Client: One residue gives this site its character: a glutamate exposed on a helix, with two aspartates just before it in the sequence. It belongs to the target, an MmcQ-like protein from Zetaproteobacteria, and the sequence may be one domain of that protein. The binder is a nanobody.

Target sequence: MNFQPNPTIEALVLAKKGAEKSYPFGPDAAVYKVKGKMFALMGSIGINLKCDPDEAIIYRSMFEGVTPAYHMNKEHWNSVTLNCDVPEDLIEKMINDSYQLVVAKLPKKDREHL

Starting nanobody: EVQLQESGGGLVQAGGSLRLSCAASGSLSRFSIIGWYRQAPGKQREVVAVIIGESIIGYVDSVKGRFTISRDNAKNTVYLQMNSLKPEDTAVYYCNVRYSDEPGKKEWGKGTLVTVSS

Modelled complex:
């Protein structure tokens, strides 16, 4: 059981300003936070990302690799299966959007110190 | 606030074709997702086809191979070419855009009616 985050996708996640990686649930899932708030969770098969609910419906309608996130608010979180039918540039967009949604809800002082 | 105007709807026989246009009042480069939706009588509005970013295109299964979404950036216009039309395609078709700089921010067109007769 030697989970390692997908290195290409992880590079996209860690490029977000203030991104910090940790393993609060054990070694099999990496959690990425900005100012203490999770914006991505990567496991062995995919990455969970926050999403606008209407956009989530679009992606789930178009891609088999996008499904409601298990163990999270299904209206606001997607599970994106890696090495499936979701193009990498869409995964990058979904990472950027998840980050922006989380940052938008931060207190103003935390946004300013990014 | 961008305004969207659909055109090209009408009555067509099954097996026929229509091309829908959606003219935007501003540059399409402002949008991260551009799409066509439809609402059939008595049903919820559903996504049909999208362009995500510059080149990622998605279709729902019921229209794959029959419908083509495209964009003309110089004319600020999005198209839906609809071929091999079926009575089940009868609906009001709506253009929708989602802004790049704010997830969840969107604009809708007013819709154009497509009726496919058997």
């Amino acid at each position: 059981m030697n989970f390692q985050p997908n290195p290409t996708i992880e590079a996209l996640v860690l490029a977000k300003k203030g991104a910090e990686k940790s393993y609060p649930f054990g070694p099999d899932a990496a959690v990425y936070k900005v100012k203490g708030k999770m914006f991505a969770l990567m496991g062995s098969i995919g990455i969970n990302l926050k999403c606008d609910p209407d956009e989530a419906i679009i992606y789930r309608s178009m891609f088999e690799g996008v499904t409601p996130a298990y163990h999270m608010n299904k209206e606001h979180w997607n599970s994106v299966t890696l090495n499936c039918d979701v193009p990498e540039d869409l995964i990058e967009k979904m990472i950027n959007d998840s980050y922006q949604l989380v940052v938008a809800k931060l207190p103003k002082k935390d946004r300013e110190h990014l | 606030e961008v305004q969207l105007q659909e055109s090209g709807g009408g009555l067509v026989q099954a097996g026929g074709s229509l091309r829908l246009s959606c003219a935007a009042s501003g540059s399409l480069s402002r949008f991260s997702i551009i799409g066509w939706y439809r609402q059939a009588p008595g049903k919820q509005r559903e996504v049909v086809a999208v362009i995500i970013g510059e080149s990622i295109i998605g279709y729902v299964d019921s229209v794959k191979g029959r419908f083509t979404i495209s964009r003309d950036n110089a004319k600020n216009t999005v198209y839906l070419q609809m071929n091999s039309l079926k009575p089940e395609d009868t609906a009001v078709y709506y253009c929708n855009v989602r802004y790049s700089d704010e997830p969840g921010k969107k604009e809708w067109g007013k819709g154009t009616l497509v009726t496919v007769s058997s």

How does the starting nanobody meet that glutamate?

Consultant: No laboratory affinity measurements support what follows; the structures and the binding outcomes alike are computed. Numbering runs sequentially along each chain. The glutamate is target E55, and its acidic neighbours are D52 and D54. In the starting model, binder R98, in CDR3, forms salt bridges with all three, while binder K106 forms another with D54. The backbone of binder G104 hydrogen-bonds to E55, and binder I33, in CDR1, lies against E55 and target Y59.

The rest is more greasy. Binder V47 and V50 rest on target M62, with V50 also reaching I58, where framework Y37 sits too. CDR2 residues I52 and I56 cover L90 and its surroundings, and P103 in CDR3 touches D97 and L101. This starting design is the first reference.

Client: Take the arginine first. The substitution is R to V at position 98, which removes the partner of D52, D54 and E55 and a side chain that also packs against I58. What happens?

Consultant: Predicted binding is weaker, so the reference stays. V98 only grazes E55. K106 picks up a salt bridge with D52, but that doesn't make up the difference. The likely reason is charge: valine offers nothing positive to three acids.

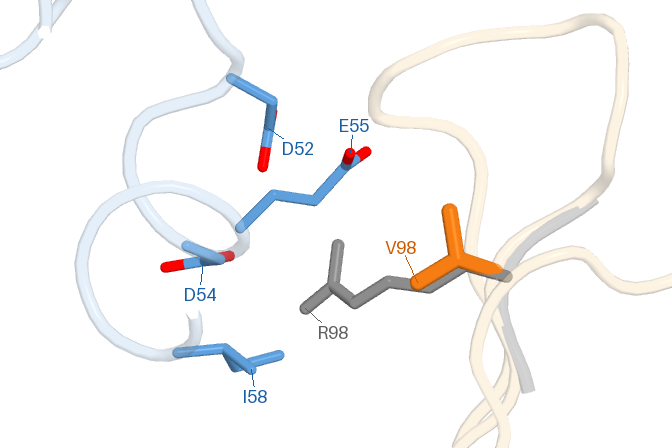
R to V at position 98, with the old side chain in gray, the new one in orange and target residues D52, D54, E55 and I58 in blue. Only one of the repeated predictions is pictured each time, with dashes for its possible hydrogen bonds; only those that persist from model to model count as bonds in the text.

Client: Next, G to V at position 104, also in CDR3. The glycine's contact is the backbone hydrogen bond to E55.

Consultant: The modelled interface deteriorates, and the reference is unchanged. V104 has no lasting contact with the target, and the hydrogen bond to E55 is gone. Nearby, R98 no longer packs on I58 and P103 loses L101. Valine's added bulk probably disturbs this part of the loop.

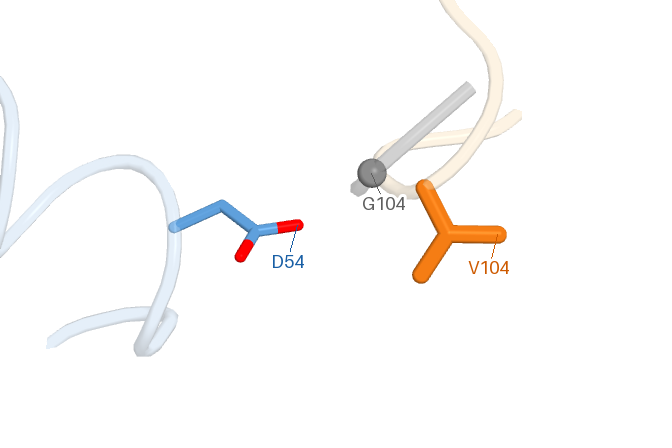
G to V at position 104, with the old binder laid onto the new pose and target residue D54 drawn.

Client: One residue earlier, P to M at position 103. The proline lies on target D97 and L101.

Consultant: Computed binding goes up, and this candidate becomes the reference. M103 keeps D97 and L101 and adds contact with D52, although R98 gives up its packing on I58. A longer nonpolar side chain plausibly covers more of the surface around L101.

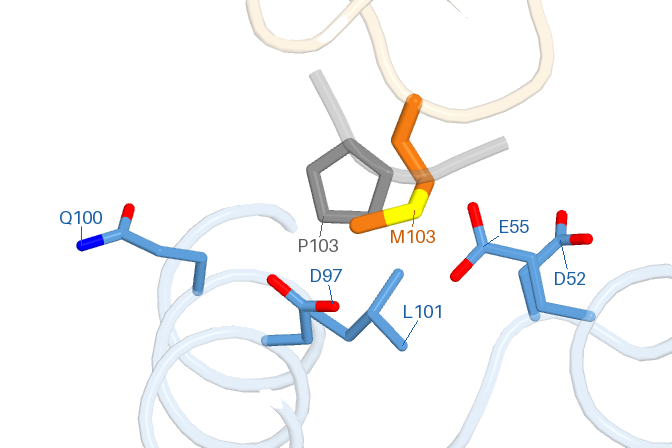
P to M at position 103, near target residues D52, E55, D97, Q100 and L101.

Client: The next candidate carries two substitutions on that new reference: I to L at position 56 and G to S at position 104. I56 packs on D89 and L90, while G104 now makes only slight contact with D52.

Consultant: Together they are predicted to destabilize the complex by a large margin, so the M103 design remains the reference. L56 keeps L90 but exchanges D89 for P87, and S104 touches D52 as lightly as the glycine did. R98 loses its salt bridge with E55, and V60 lets go of M62. This pair alone can't say which substitution does the harm.

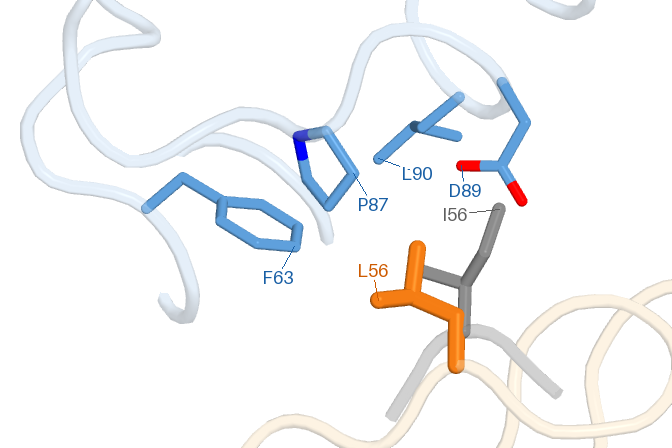
I to L at position 56, near target residues F63, P87, D89 and L90.

Client: Back to the arginine, with R to S at position 98. In the current reference it bridges D52 and E55 and packs on E55.

Consultant: A large predicted loss; the reference holds. S98 barely reaches E55, and V60 loses M62. K106 again forms a salt bridge with D52, without rescuing the candidate. Serine is polar but short and uncharged, so it probably can't replace arginine among these acids.

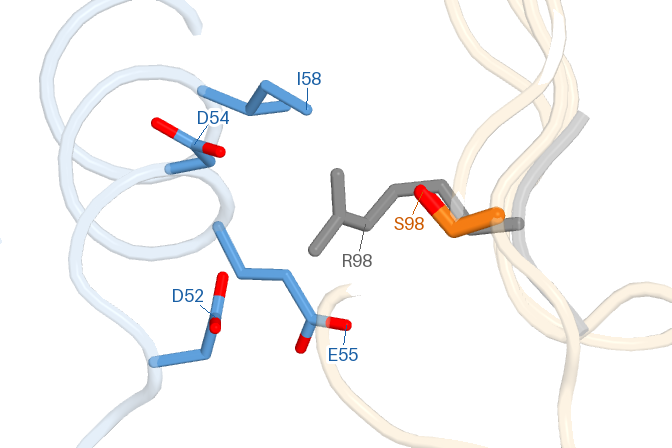
R to S at position 98, near target residues D52, D54, E55 and I58.

Client: What about V to Y at position 50, in CDR2? The valine rests on target I58 and M62.

Consultant: Predicted binding is far weaker, and the reference does not change. The model can't place Y50 reliably, so no new contacts can be read from it. Tyrosine is much larger than valine, and the likeliest explanation is that the space beside I58 and M62 doesn't accommodate it.

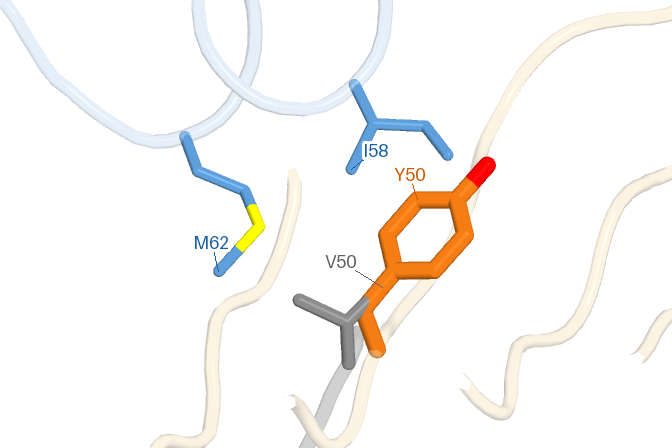
V to Y at position 50, near target residues I58 and M62.

Client: Another pair in CDR2: I to Y at position 57 and Y to V at position 59. I57 has no lasting contact with the target, and the binder's Y59 only brushes M62.

Consultant: Computed binding is essentially level with the reference, which is kept. Y57 still finds no steady partner, and V59 touches M62 as lightly as before. Elsewhere, binder S55 gains a hydrogen bond to D89, while V47 and V60 lose their packing on M62. Neither substituted residue is a major contact, which fits the flat result.

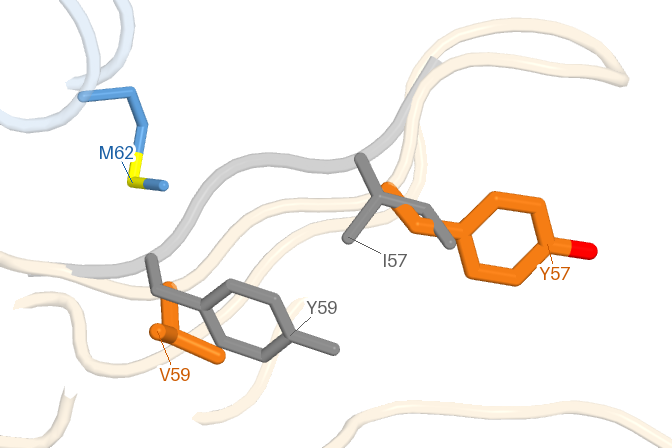
I to Y at position 57 and Y to V at position 59, near target residue M62.

Client: Then G to L at position 53, also in CDR2, where the glycine has no steady contact with the target.

Consultant: The modelled interface improves, and this candidate is the new reference, now carrying L53 and M103. L53 packs on target K93, taking over from I52, which leaves that lysine. I56 gains P87, though V60 loses M62. Leucine probably helps by laying a nonpolar side chain along the carbon chain of K93.

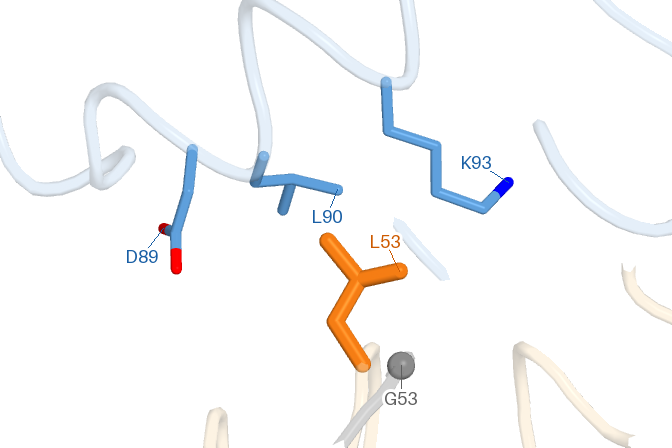
G to L at position 53, near target residues D89, L90 and K93.

Client: With that lysine in view, consider L to D at position 53 together with Y to D at position 59. L53 packs on K93; the binder's Y59 makes faint contact with S61 and M62.

Consultant: Predicted binding is weaker, so L53 stays in the reference. D53 still packs on K93, but no salt bridge appears despite the opposite charges. D59 barely meets M62. I52 returns to K93 and V60 to M62, while I56 loses P87. The contacts don't clearly explain the drop, and the two substitutions can't be separated.

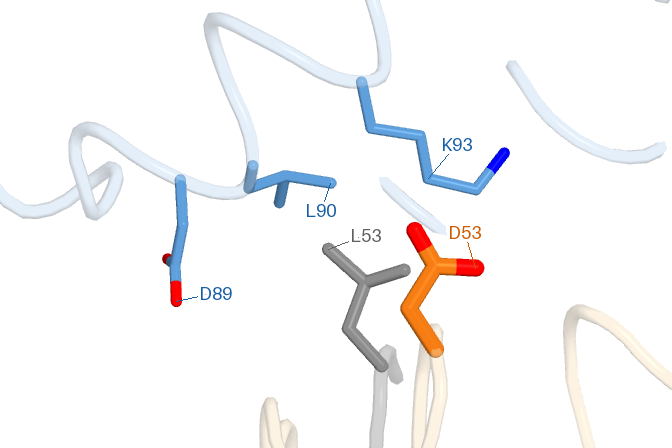
L to D at position 53, near target residues D89, L90 and K93.

Client: Now I to A at position 56. In this reference the isoleucine covers P87, D89 and L90.

Consultant: The predicted loss is large, and the reference stands. A56 hardly touches P87 and leaves D89 and L90 without a partner at this position. R98 regains packing on I58, but that is no remedy. Alanine is probably too small to fill the space.

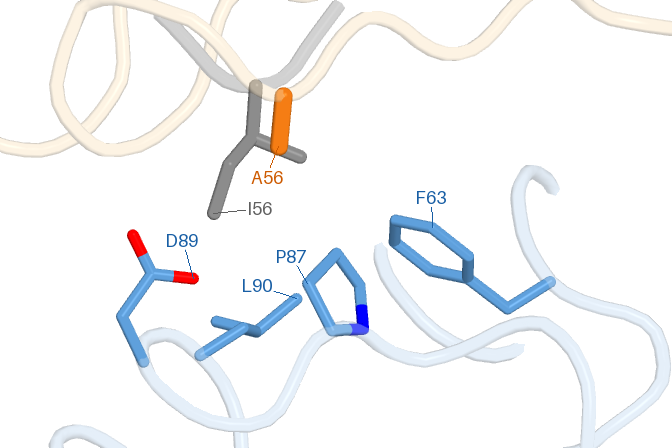
I to A at position 56, near target residues F63, P87, D89 and L90.

Client: And R to L at position 98? The arginine still holds D52 and E55 through salt bridges and packs on E55.

Consultant: This one is predicted to destabilize the complex strongly; the reference keeps its arginine. L98 does pack on E55, but both salt bridges disappear, and I56 loses D89 and L90. Leucine has size without charge, which suggests that bulk alone is not enough beside these acids.

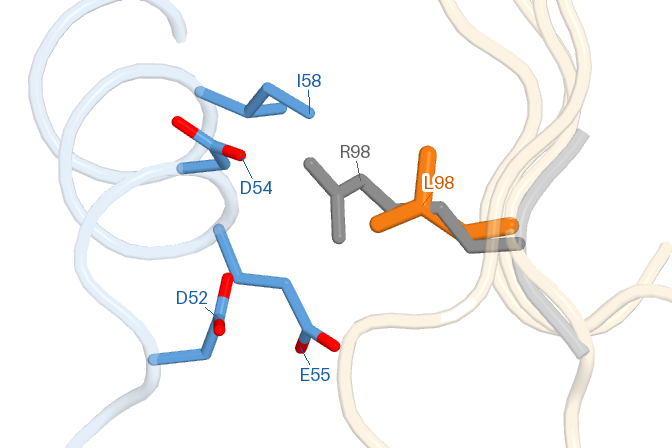
R to L at position 98, near target residues D52, D54, E55 and I58.

Client: Next, G to D at position 58, in CDR2, where the glycine lightly touches target M62.

Consultant: Computed binding goes down sharply, and G58 is retained. D58 actually packs on M62, so the candidate gains a contact and still does worse. A plausible reason is polarity: a charged carboxylate is a poor companion for a nonpolar methionine.

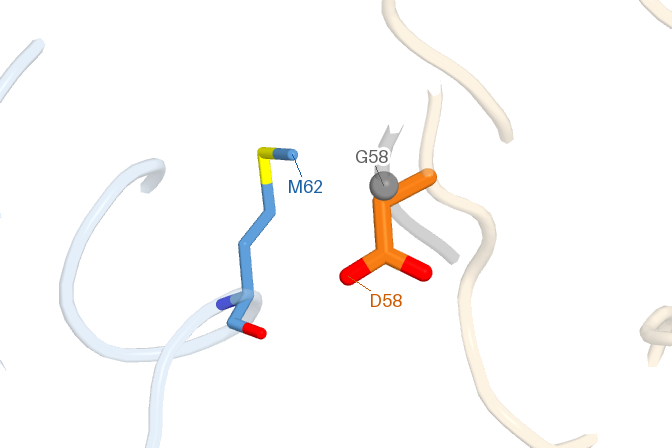
G to D at position 58, near target residue M62.

Client: In CDR1, I to T at position 33. The isoleucine packs on E55, I58 and Y59 of the target.

Consultant: Far weaker predicted binding, with the reference unchanged. T33 forms a hydrogen bond to E55 but loses the packing, and the whole pose shifts. Y37 moves onto D54, V47 trades M62 for I58, V50 loses M62, and I52 trades L90 for K93. Threonine is more polar than isoleucine, and one hydrogen bond apparently doesn't repay the lost nonpolar contact.

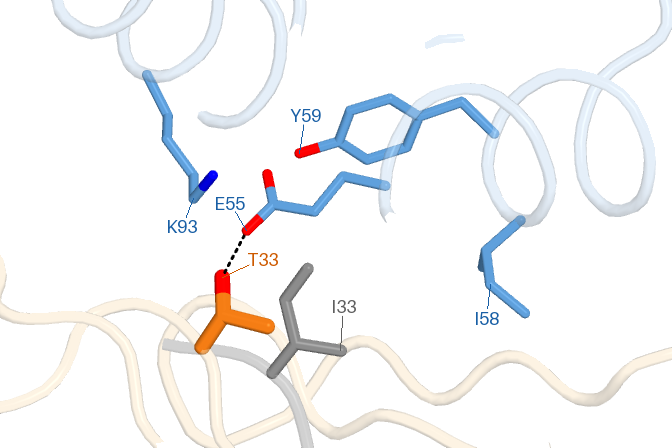
I to T at position 33, near target residues E55, I58, Y59 and K93.

Client: A gentler pair, then: I to V at position 33 with L to I at position 53. I33 has the contacts just described for the reference, and L53 lies on K93.

Consultant: Even so, the modelled interface deteriorates greatly, and neither substitution is carried forward. V33 keeps E55 but loses I58 and Y59. I53 packs on both D89 and K93, and I52 gains K93. Valine's smaller size may account for the lost contacts at position 33, but the pair doesn't reveal how the damage is shared.

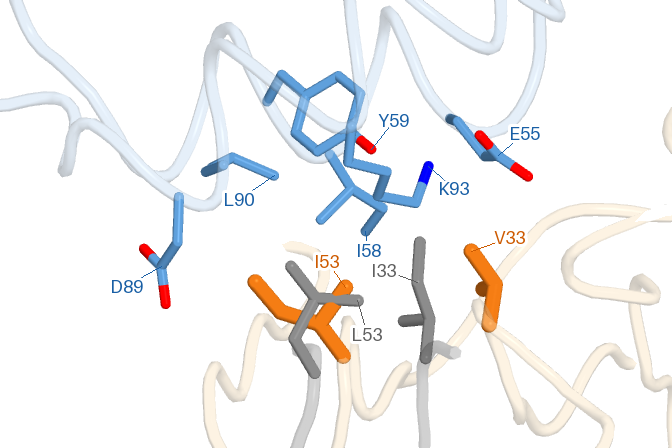
I to V at position 33 and L to I at position 53, near target residues E55, I58, Y59, D89, L90 and K93.

Client: Could I to L at position 56 be tried by itself? The isoleucine sits on P87, D89 and L90.

Consultant: Alone, it still brings a large predicted loss, so I56 remains in the reference. L56 keeps P87 and L90 and gives up D89. That is a small change for so large a drop, and the contacts don't explain it. It does show that leucine here is costly without any change at position 104.

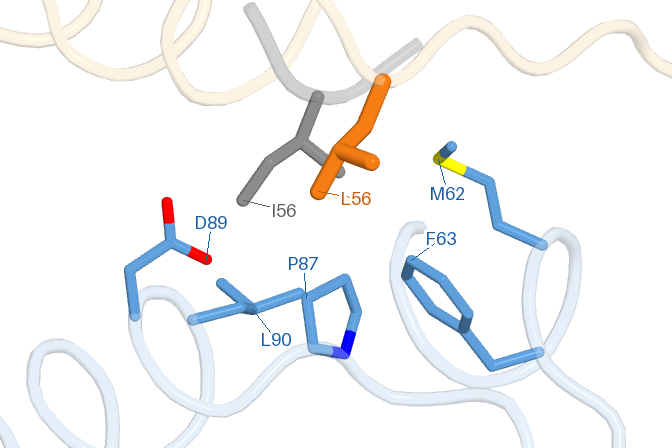
I to L at position 56, near target residues M62, F63, P87, D89 and L90.

Client: At position 103, M to K. The methionine packs on D97 and L101, and D97 is acidic.

Consultant: Predicted binding is weaker, and M103 stays. K103 barely touches L101, and no salt bridge with D97 is seen. Lysine is long enough to compare with methionine, but its charge probably suits the nonpolar contact with L101 less well.

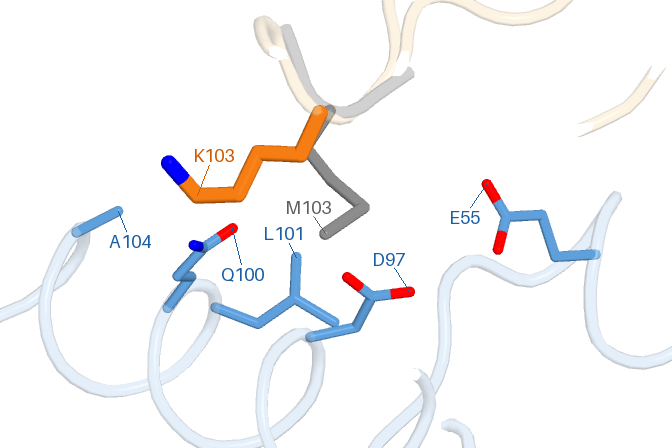
M to K at position 103, near target residues E55, D97, Q100, L101 and A104.

Client: Another pair: G to A at position 58 and M to I at position 103. G58 grazes M62, and M103 covers D97 and L101.

Consultant: A predicted gain, and the reference now carries L53, A58 and I103. A58 packs on M62, and V60 joins it there. I103 keeps both D97 and L101. A small nonpolar group beside M62 is a reasonable contributor, but the credit can't be divided between the two substitutions.

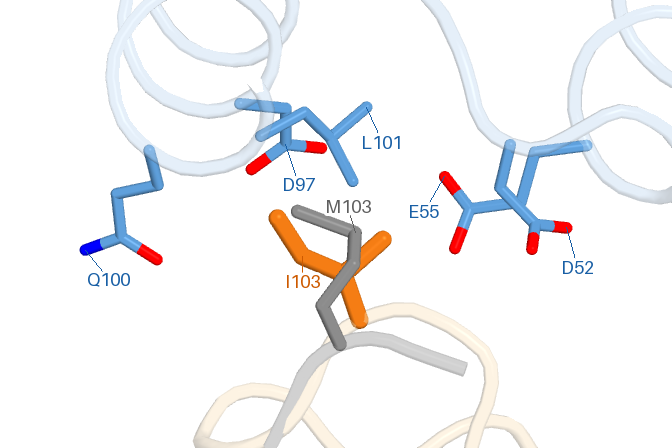
M to I at position 103, near target residues D52, E55, D97, Q100 and L101.

Client: Both basic residues change in the next candidate: R to H at position 98 and K to S at position 106. R98 bridges D52 and E55 and packs on E55; K106 bridges D54.

Consultant: Computed binding hardly moves, and the reference is kept. H98 packs on D54, E55 and I58, while S106 has no steady contact. All the salt bridges of the two old residues are gone, so the level result is surprising. Histidine's polar aromatic ring may compensate in part, but the pair leaves each separate effect unknown.

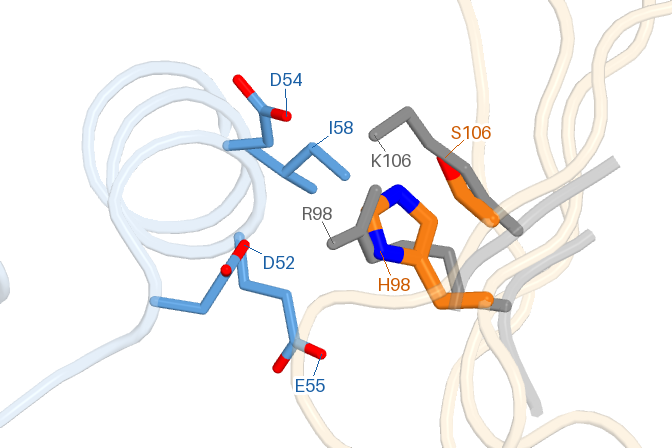
R to H at position 98 and K to S at position 106, near target residues D52, D54, E55 and I58.

Client: And L to A at position 53 with I to Y at position 103? L53 packs on K93, and I103 on D97 and L101.

Consultant: Predicted binding is weaker, so the reference survives. A53 barely meets K93, as expected of a shorter side chain. Y103 looks busier, packing on D97, Q100 and L101 with a hydrogen bond to D97. R98 also gains a salt bridge with D54, but I56 loses P87, and I52 swaps F63 for K93. The pair can't show whether Y103 itself helps or hurts.

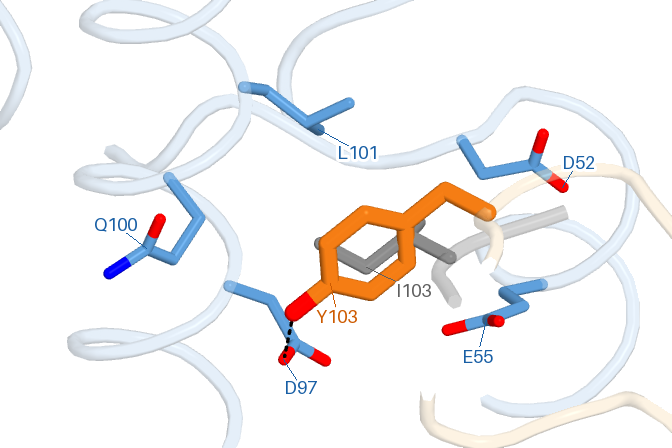
I to Y at position 103, near target residues D52, E55, D97, Q100 and L101.

Client: Which design stands at the end?

Consultant: The reference with L53, A58 and I103 is the overall best, and its predicted binding is far stronger than that of the starting nanobody.

Final nanobody: EVQLQESGGGLVQAGGSLRLSCAASGSLSRFSIIGWYRQAPGKQREVVAVIILESIIAYVDSVKGRFTISRDNAKNTVYLQMNSLKPEDTAVYYCNVRYSDEIGKKEWGKGTLVTVSS

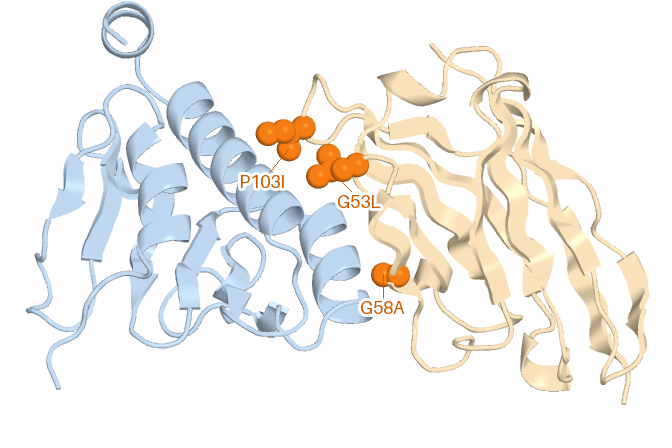
The whole final complex, with the target in pale blue, the binder in pale orange and the side chains that differ from the start as orange spheres.

Client: What, then, does this target want from a binder?

Consultant: The predictions favor a positive charge facing D52, D54 and E55, best supplied by arginine at position 98. Valine, serine and leucine there all lose. Histidine holds level only alongside K106S, so the arginine may not be irreplaceable, and the worth of K106 alone is untested.

Around that charge, they favor closely fitted nonpolar side chains. Isoleucine suits position 33, against E55, I58 and Y59; threonine fails there, and valine fails in company with L53I. Position 50 wants the compact valine beside I58 and M62, not tyrosine. Position 56 wants isoleucine over P87 and L90, since both alanine and leucine cost a great deal.

Leucine at position 53 is favored against K93; the aspartate, isoleucine and alanine versions all do worse, though each comes with a second change. At position 58, beside M62, aspartate is to be avoided, and alanine appears in a gain shared with I103. Position 103 favors a nonpolar residue on D97 and L101: methionine improves on proline, isoleucine shares in a further gain, and lysine loses. Position 104 is best left as glycine, since valine weakens the prediction and serine is seen only with the costly I56L.

The broader lesson is that more contacts don't guarantee better predicted binding. D58 and Y103 both add contacts in candidates that lose, so the kind of side chain deserves as much attention as the number of residues it touches.